The starting design was a 114-residue nanobody, modelled against an actinomycete protein containing the ligand-binding domain of an AsnC/Lrp transcription regulator.

Target sequence: MITAIVMIHAEAARIPETAQALADLEGVAEVYSCAGDVDLIAVVRVRDHEQIAEVVTQRINKTAGVLRTDTHIAFKSYARADVEAGFSIGE

Starting nanobody: QVQLQESGGGLVQAGGSLRLSCAASGSIFSNDYMGWYRQAPGKQREFVAISSGGGSESAGSVKGRFTISRDNAKNTVYLQMNSLEPEDTAVYYCNVFTNTAYYWGQGTQVTVSA

The nanobody lay across a helix and a neighbouring strand of the target. From CDR3, F97 rested on target A53, V56 and T57 in the helix and T71 in the strand, Y102 touched A53, and N99 hydrogen-bonded to N61, T69 and T71. In CDR1, Y33 hydrogen-bonded to the backbone of target T71 and I73, while I50 and E57 of CDR2 met the target's loop residue F75. Framework residues Y37, F47 and W104 covered target H49 and E50, and binder R45 formed a salt bridge with E50.

Residues are numbered sequentially along each chain, without an antibody numbering scheme. All structures and changes in binding described here were computed, and none was measured experimentally.

## Design 1

N31R/E57M/Y102L gave a better predicted binder and became the best design so far. In CDR2, M57 kept the glutamate's contact with target F75 and also reached H49; a flexible, uncharged side chain plausibly suited those rings better. L102 sat on target A53 as the tyrosine had, and binder position 31 made no consistent contact before or after. The gain could not be assigned to any one edit, and all three were carried forward.

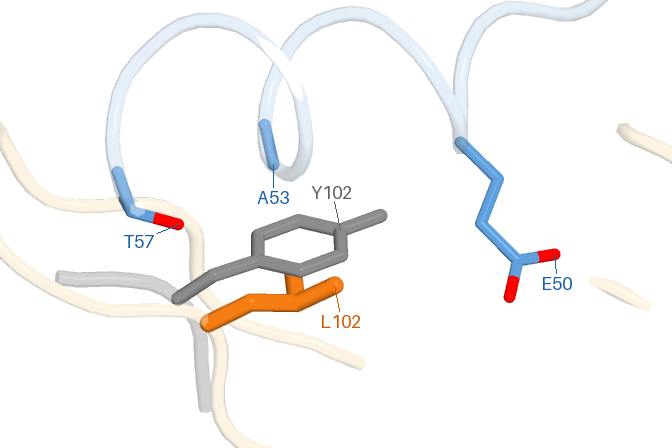
Y102L, with the old side chain in gray, the new one in orange, and target E50, A53 and T57 in blue. In every panel, a dashed line is a polar contact in that particular model; the discussion ignores those that don't recur across predictions.

## Design 2

G55V/F97L brought a large predicted loss. Binder G55 had only grazed target F75, whereas F97 had spanned the helix and strand. The edited nanobody could not be placed reliably, so its new contacts were unknown. Leucine may have covered too little of the surface beneath the ring, although a branched valine could also have strained CDR2.

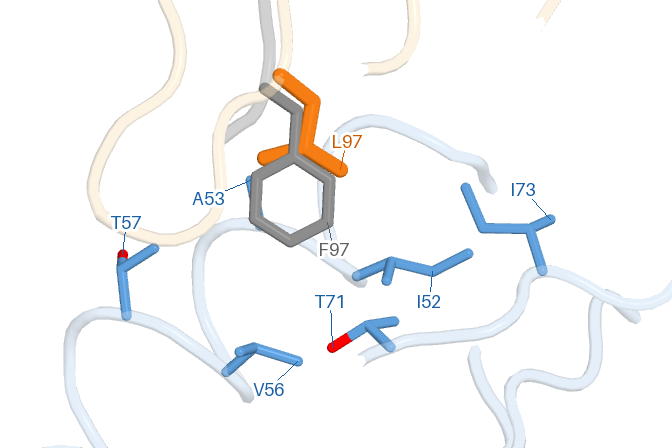
F97L among target I52, A53, V56, T57, T71 and I73.

## Design 3

The single CDR1 edit Y33L made a far poorer predicted binder. Tyrosine had laid its ring against target I73 and hydrogen-bonded to the backbone of T71 and I73. Leucine is shorter and has no hydroxyl, so it probably could not hold the strand in the same way. No dependable arrangement of the complex emerged.

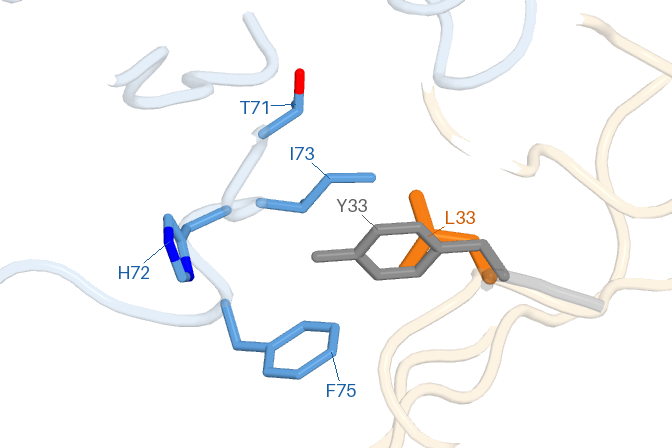
Y33L beside target T71, H72, I73 and F75.

## Design 4

With S56P/N99D, predicted binding was essentially unchanged, and the pair was not adopted. In the best design so far, binder N99 hydrogen-bonded to target N61 and T69. Aspartate kept those partners, bonded to T71 as well, and fitted against V56, T69, D70 and T71, though it brought its negative charge near that of D70.

Binder P56, like the serine, hardly reached target F75. Elsewhere, binder I50 lost its contact with F75, and Y37 lost a hydrogen bond to the backbone of target E50. Gains along the strand may have been offset by these losses.

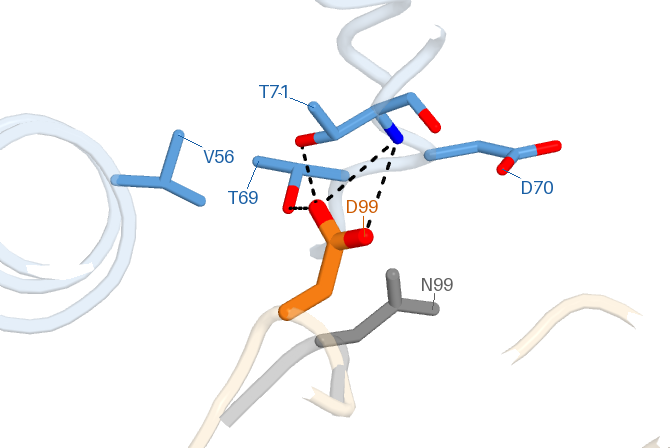
N99D with target V56, T69, D70 and T71.

## Design 5

A large predicted loss followed Y33W/G55L/N99Q. Binder W33 lay against target I52, T71 and I73 but lacked the tyrosine's hydrogen bonds to the strand. Q99 bonded to the backbone of target T71 while giving up N61 and T69. In CDR2, L55 met target F75, and I50 exchanged F75 for H49. The new packing apparently did not make up for the lost polar contacts, though the edits' separate effects were unresolved.

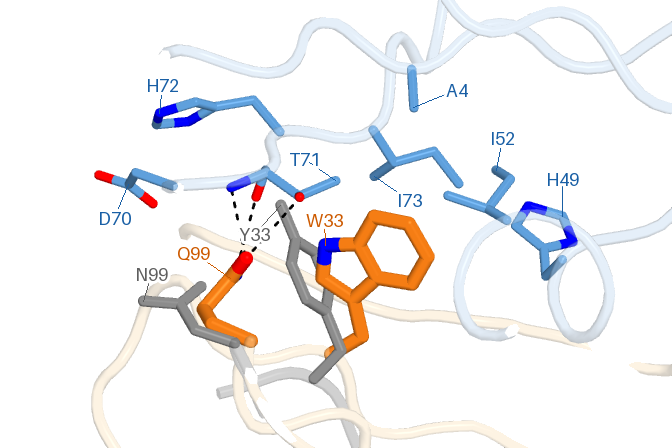
N99Q and Y33W with target residues including I52, D70, T71 and I73.

## Design 6

S56N made no appreciable difference to predicted binding and was not kept. Both serine and asparagine only skimmed target F75. This CDR2 position seemed too peripheral for an exchange of small polar side chains to matter.

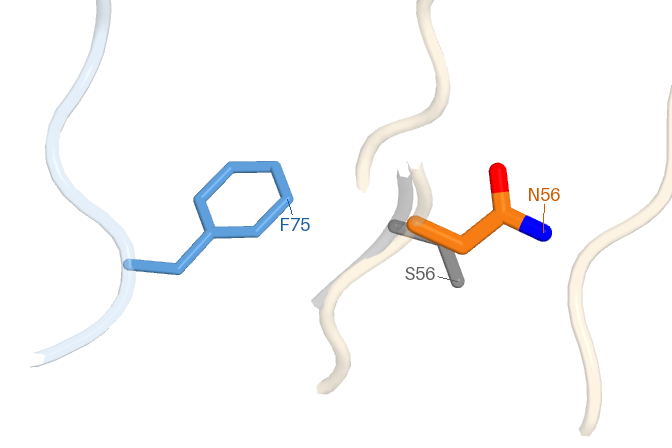
S56N near target F75.

## Design 7

I50V/S56N/L102I was a far poorer predicted binder, with no trustworthy placement on the target. Previously, binder I50 had rested on target F75 and L102 on A53. Because S56N alone had been neutral, suspicion fell on the two aliphatic edits. Valine shortens the reach of isoleucine, and isoleucine moves the branch of leucine closer to the backbone; either could have spoiled a close fit.

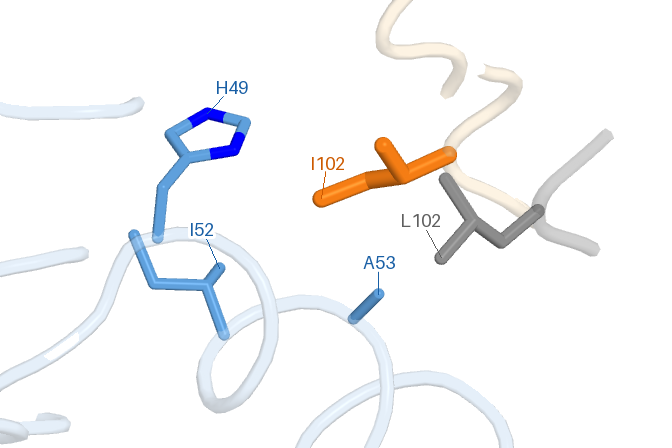
L102I opposite target H49, I52 and A53.

## Design 8

Y33F/M57Y produced a predicted loss. Binder Y57 retained the methionine's contacts with target H49 and F75. F33 still lay on target I73, but without a hydroxyl it no longer bonded to the backbone of T71 and I73. That was the likelier cause, since exposed backbone groups favor a polar partner, but a cost from the bulkier residue at 57 could not be excluded.

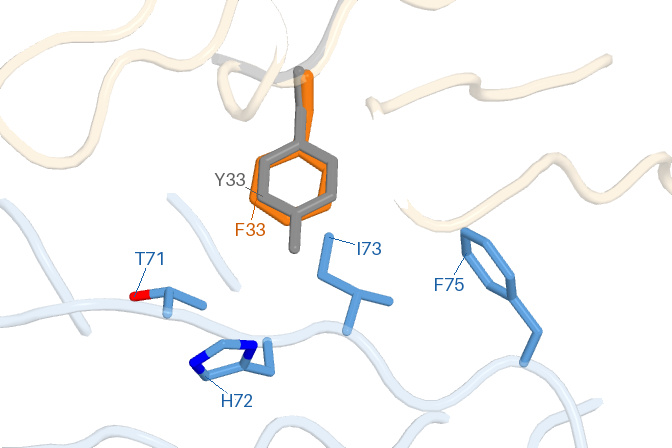
Y33F alongside target T71, H72, I73 and F75.

## Design 9

The CDR3 edits F97M/T100D/A101S led to a large predicted loss. They removed the ring that had covered target A53, V56, T57 and T71, and made two marginal binder positions more polar: T100 had brushed target T57 and N61, and A101 only T57. The resulting complex was too uncertain for its contacts to explain the loss.

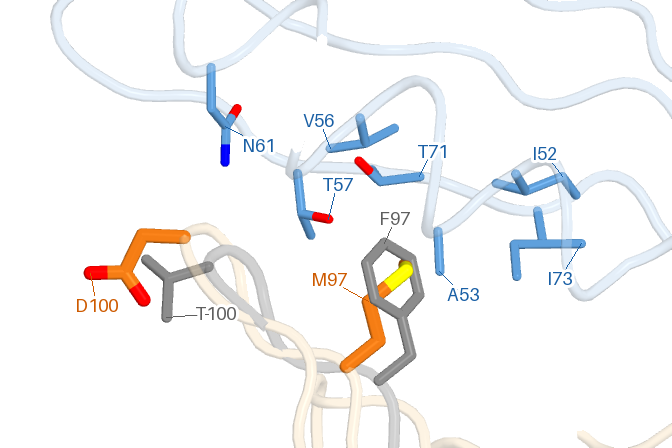
F97M and T100D with target residues including A53, V56, T57, N61 and T71.

## Design 10

F97M alone also made a far poorer predicted binder. The methionine kept contact with target A53 but lay toward I52 and I73, leaving V56, T57 and T71. Hydrophobicity was evidently insufficient, and the site seemed to need the flat, rigid shape of phenylalanine. This edit could have accounted for the loss in design 9, although that did not show its companions to be harmless.

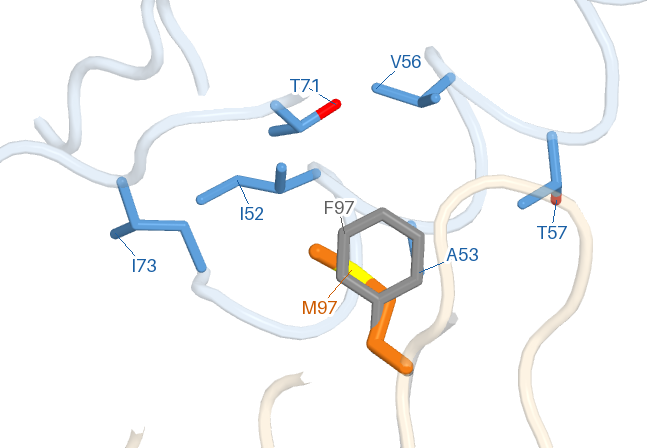
F97M amid target I52, A53, V56, T57, T71 and I73.

## Design 11

M57I/F97E caused a large predicted loss and left the binding arrangement unresolved. Binder M57 had touched target H49 and F75, while F97 had occupied a largely nonpolar patch around A53 and V56. A glutamate buried there would shed water without a positive partner, a likely penalty. Any separate effect of isoleucine at 57 was hidden.

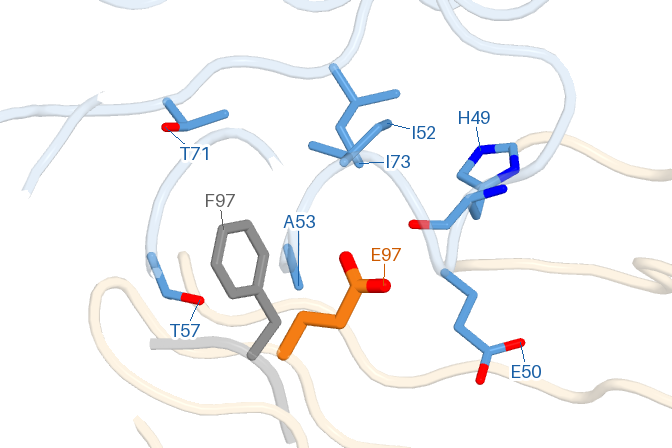
F97E with target residues including E50, I52, A53, T57 and T71.

## Design 12

On its own, N99D yielded a predicted gain and joined the best design so far. The asparagine had bonded through its backbone to target N61 and had also engaged the backbone of T69. Aspartate retained the N61 bond, hydrogen-bonded to T69 and T71, including the backbone of T71, and packed against V56, T69, D70 and T71.

Threonine hydroxyls are good donors for a carboxylate, and these bonds presumably outweighed repulsion from target D70. The same contacts had appeared in design 4, suggesting that S56P had cancelled the benefit there.

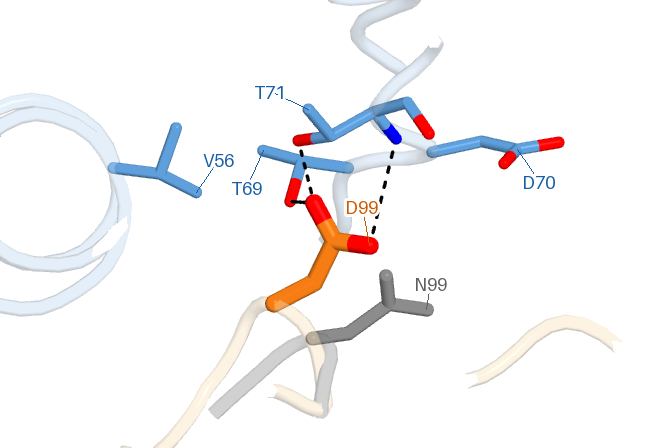
N99D facing target V56, T69, D70 and T71.

## Design 13

G55S/D99S was a poorer predicted binder than design 12. Binder S99 kept only the backbone hydrogen bond to target N61, losing the aspartate's network along the strand. S55 gained contact with target F75, and binder Y37 with H49. The short, neutral serine at 99 probably cost more than those additions returned, although neither edit was tried alone.

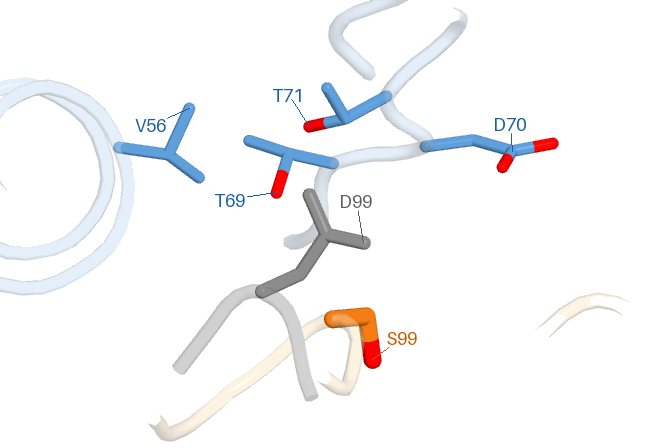
D99S next to target V56, T69, D70 and T71.

## Design 14

F97W resulted in a large predicted loss, and no reliable complex was obtained. Tryptophan preserved aromatic character, but its double ring was probably too large for the space that phenylalanine had filled between the target helix and T71. Together with F97M, this pointed to a requirement for a particular size and shape.

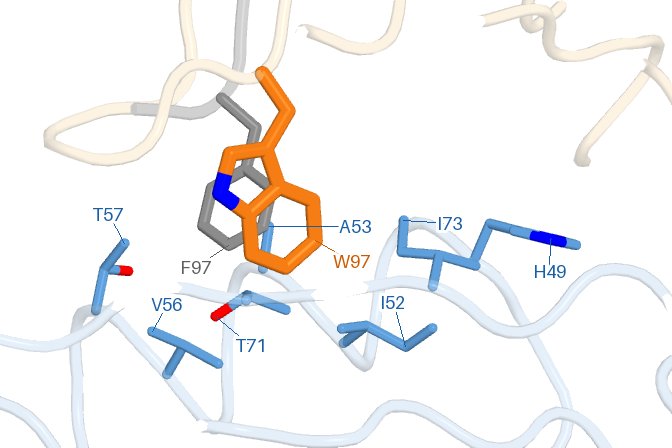
F97W with target residues including I52, A53, V56, T57 and T71.

## Design 15

T100V left predicted binding about level, so threonine stayed. The two side chains are similar in shape, and each made only glancing contact with target T57. Binder D99 lost its contact with target V56 at no evident cost. The hydroxyl at 100 therefore appeared to contribute little.

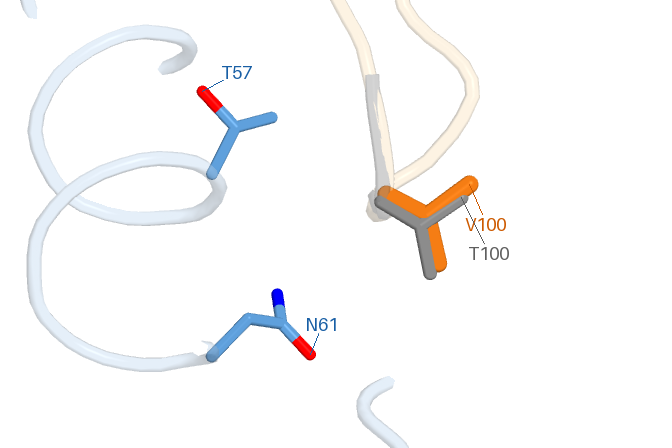
T100V near target T57 and N61.

## Design 16

F97V/D99N gave a far poorer predicted binder whose position on the target was uncertain. The pair replaced the ring spanning helix and strand with a small branched group, and removed the carboxylate that had engaged target T69 and T71. Both edits probably contributed: one reversed an earlier gain, and the other altered a position already sensitive to single edits.

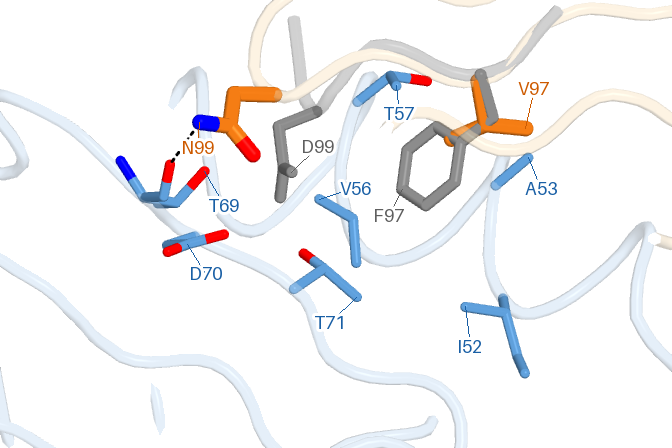
D99N and F97V with target residues including A53, V56, T69, D70 and T71.

## Design 17

A101G incurred a large predicted loss. Binder A101 had scarcely touched target T57, and the glycine variant had no credible placement, so contacts did not explain the result. Glycine may have loosened the CDR3 loop that presented F97 and D99.

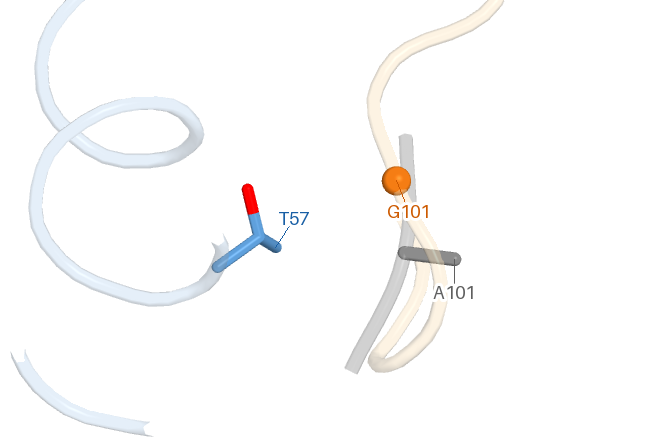
A101G beside target T57.

## Design 18

G55R/S56G was a better predicted binder than design 12, and both edits were kept. Binder R55 lay against target F75, which the glycine had hardly reached, while position 56 remained marginal. Binder Y33 gained packing against target T71, and M57 lost its contact with H49.

Arginine's long chain and flat guanidinium group suit an aromatic neighbour, and glycine at 56 may have let the loop accommodate it. Neither edit was isolated, however, and leucine and serine at 55 had also reached F75 in poorer designs that carried other edits.

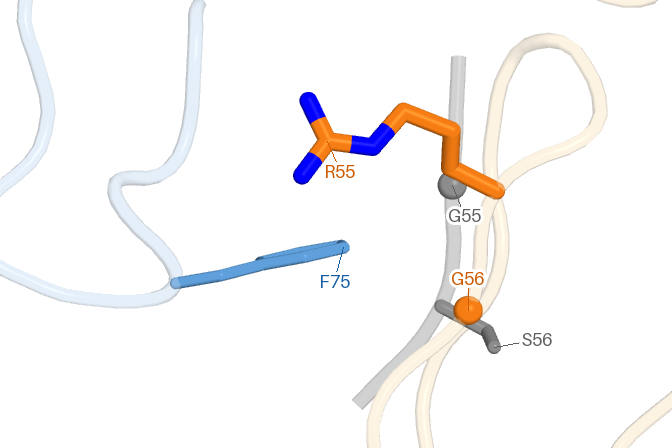
G55R and S56G with target F75.

## The final design

Design 18 was the best overall and a far better predicted binder than the start, with a moderately confident modelled interface. It carried N31R/G55R/S56G/E57M/N99D/Y102L. In this complex, binder R31, which had lacked a steady partner when introduced, formed a salt bridge with target D70.

Final nanobody: QVQLQESGGGLVQAGGSLRLSCAASGSIFSRDYMGWYRQAPGKQREFVAISSGGRGMSAGSVKGRFTISRDNAKNTVYLQMNSLEPEDTAVYYCNVFTDTALYWGQGTQVTVSA

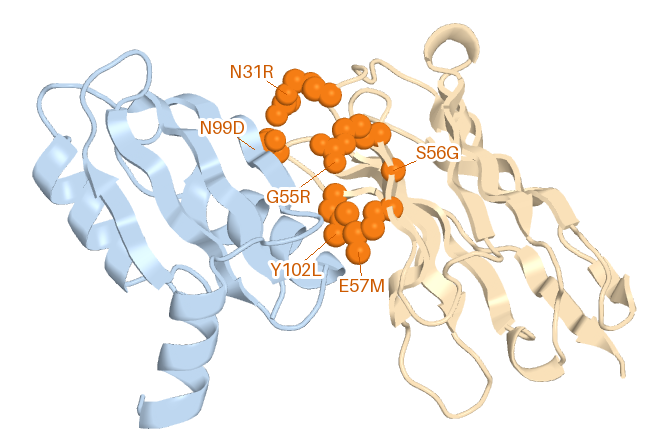
The whole final complex, with the target in pale blue, the binder in pale orange, and side chains that differ from the start as orange spheres.

## What the target favored

The predictions favored an interface built on binder positions 97, 33 and 99. Phenylalanine at 97 spanned the target's helix and strand, and every design that replaced it suffered a large predicted loss. Tyrosine at 33 supplied both a ring for target I73 and a hydroxyl for the strand backbone. Aspartate at 99 engaged target T69 and T71 and was preferred to asparagine despite the nearby D70.

Around this core, the favored design paired binder R31 and R45 with target D70 and E50, gathered I50, R55 and M57 around target F75, and set L102 on target A53. Framework aromatics covered target H49 and E50. These preferences were less certain, because none was tested by a single edit.

The predictions argued against resizing or charging position 97, removing the hydroxyl at 33, or placing glycine at 101, and more tentatively against proline at 56 or trimming 50 while reshaping 102. Conservative edits were best tolerated at the rim, at binder positions 56 and 100.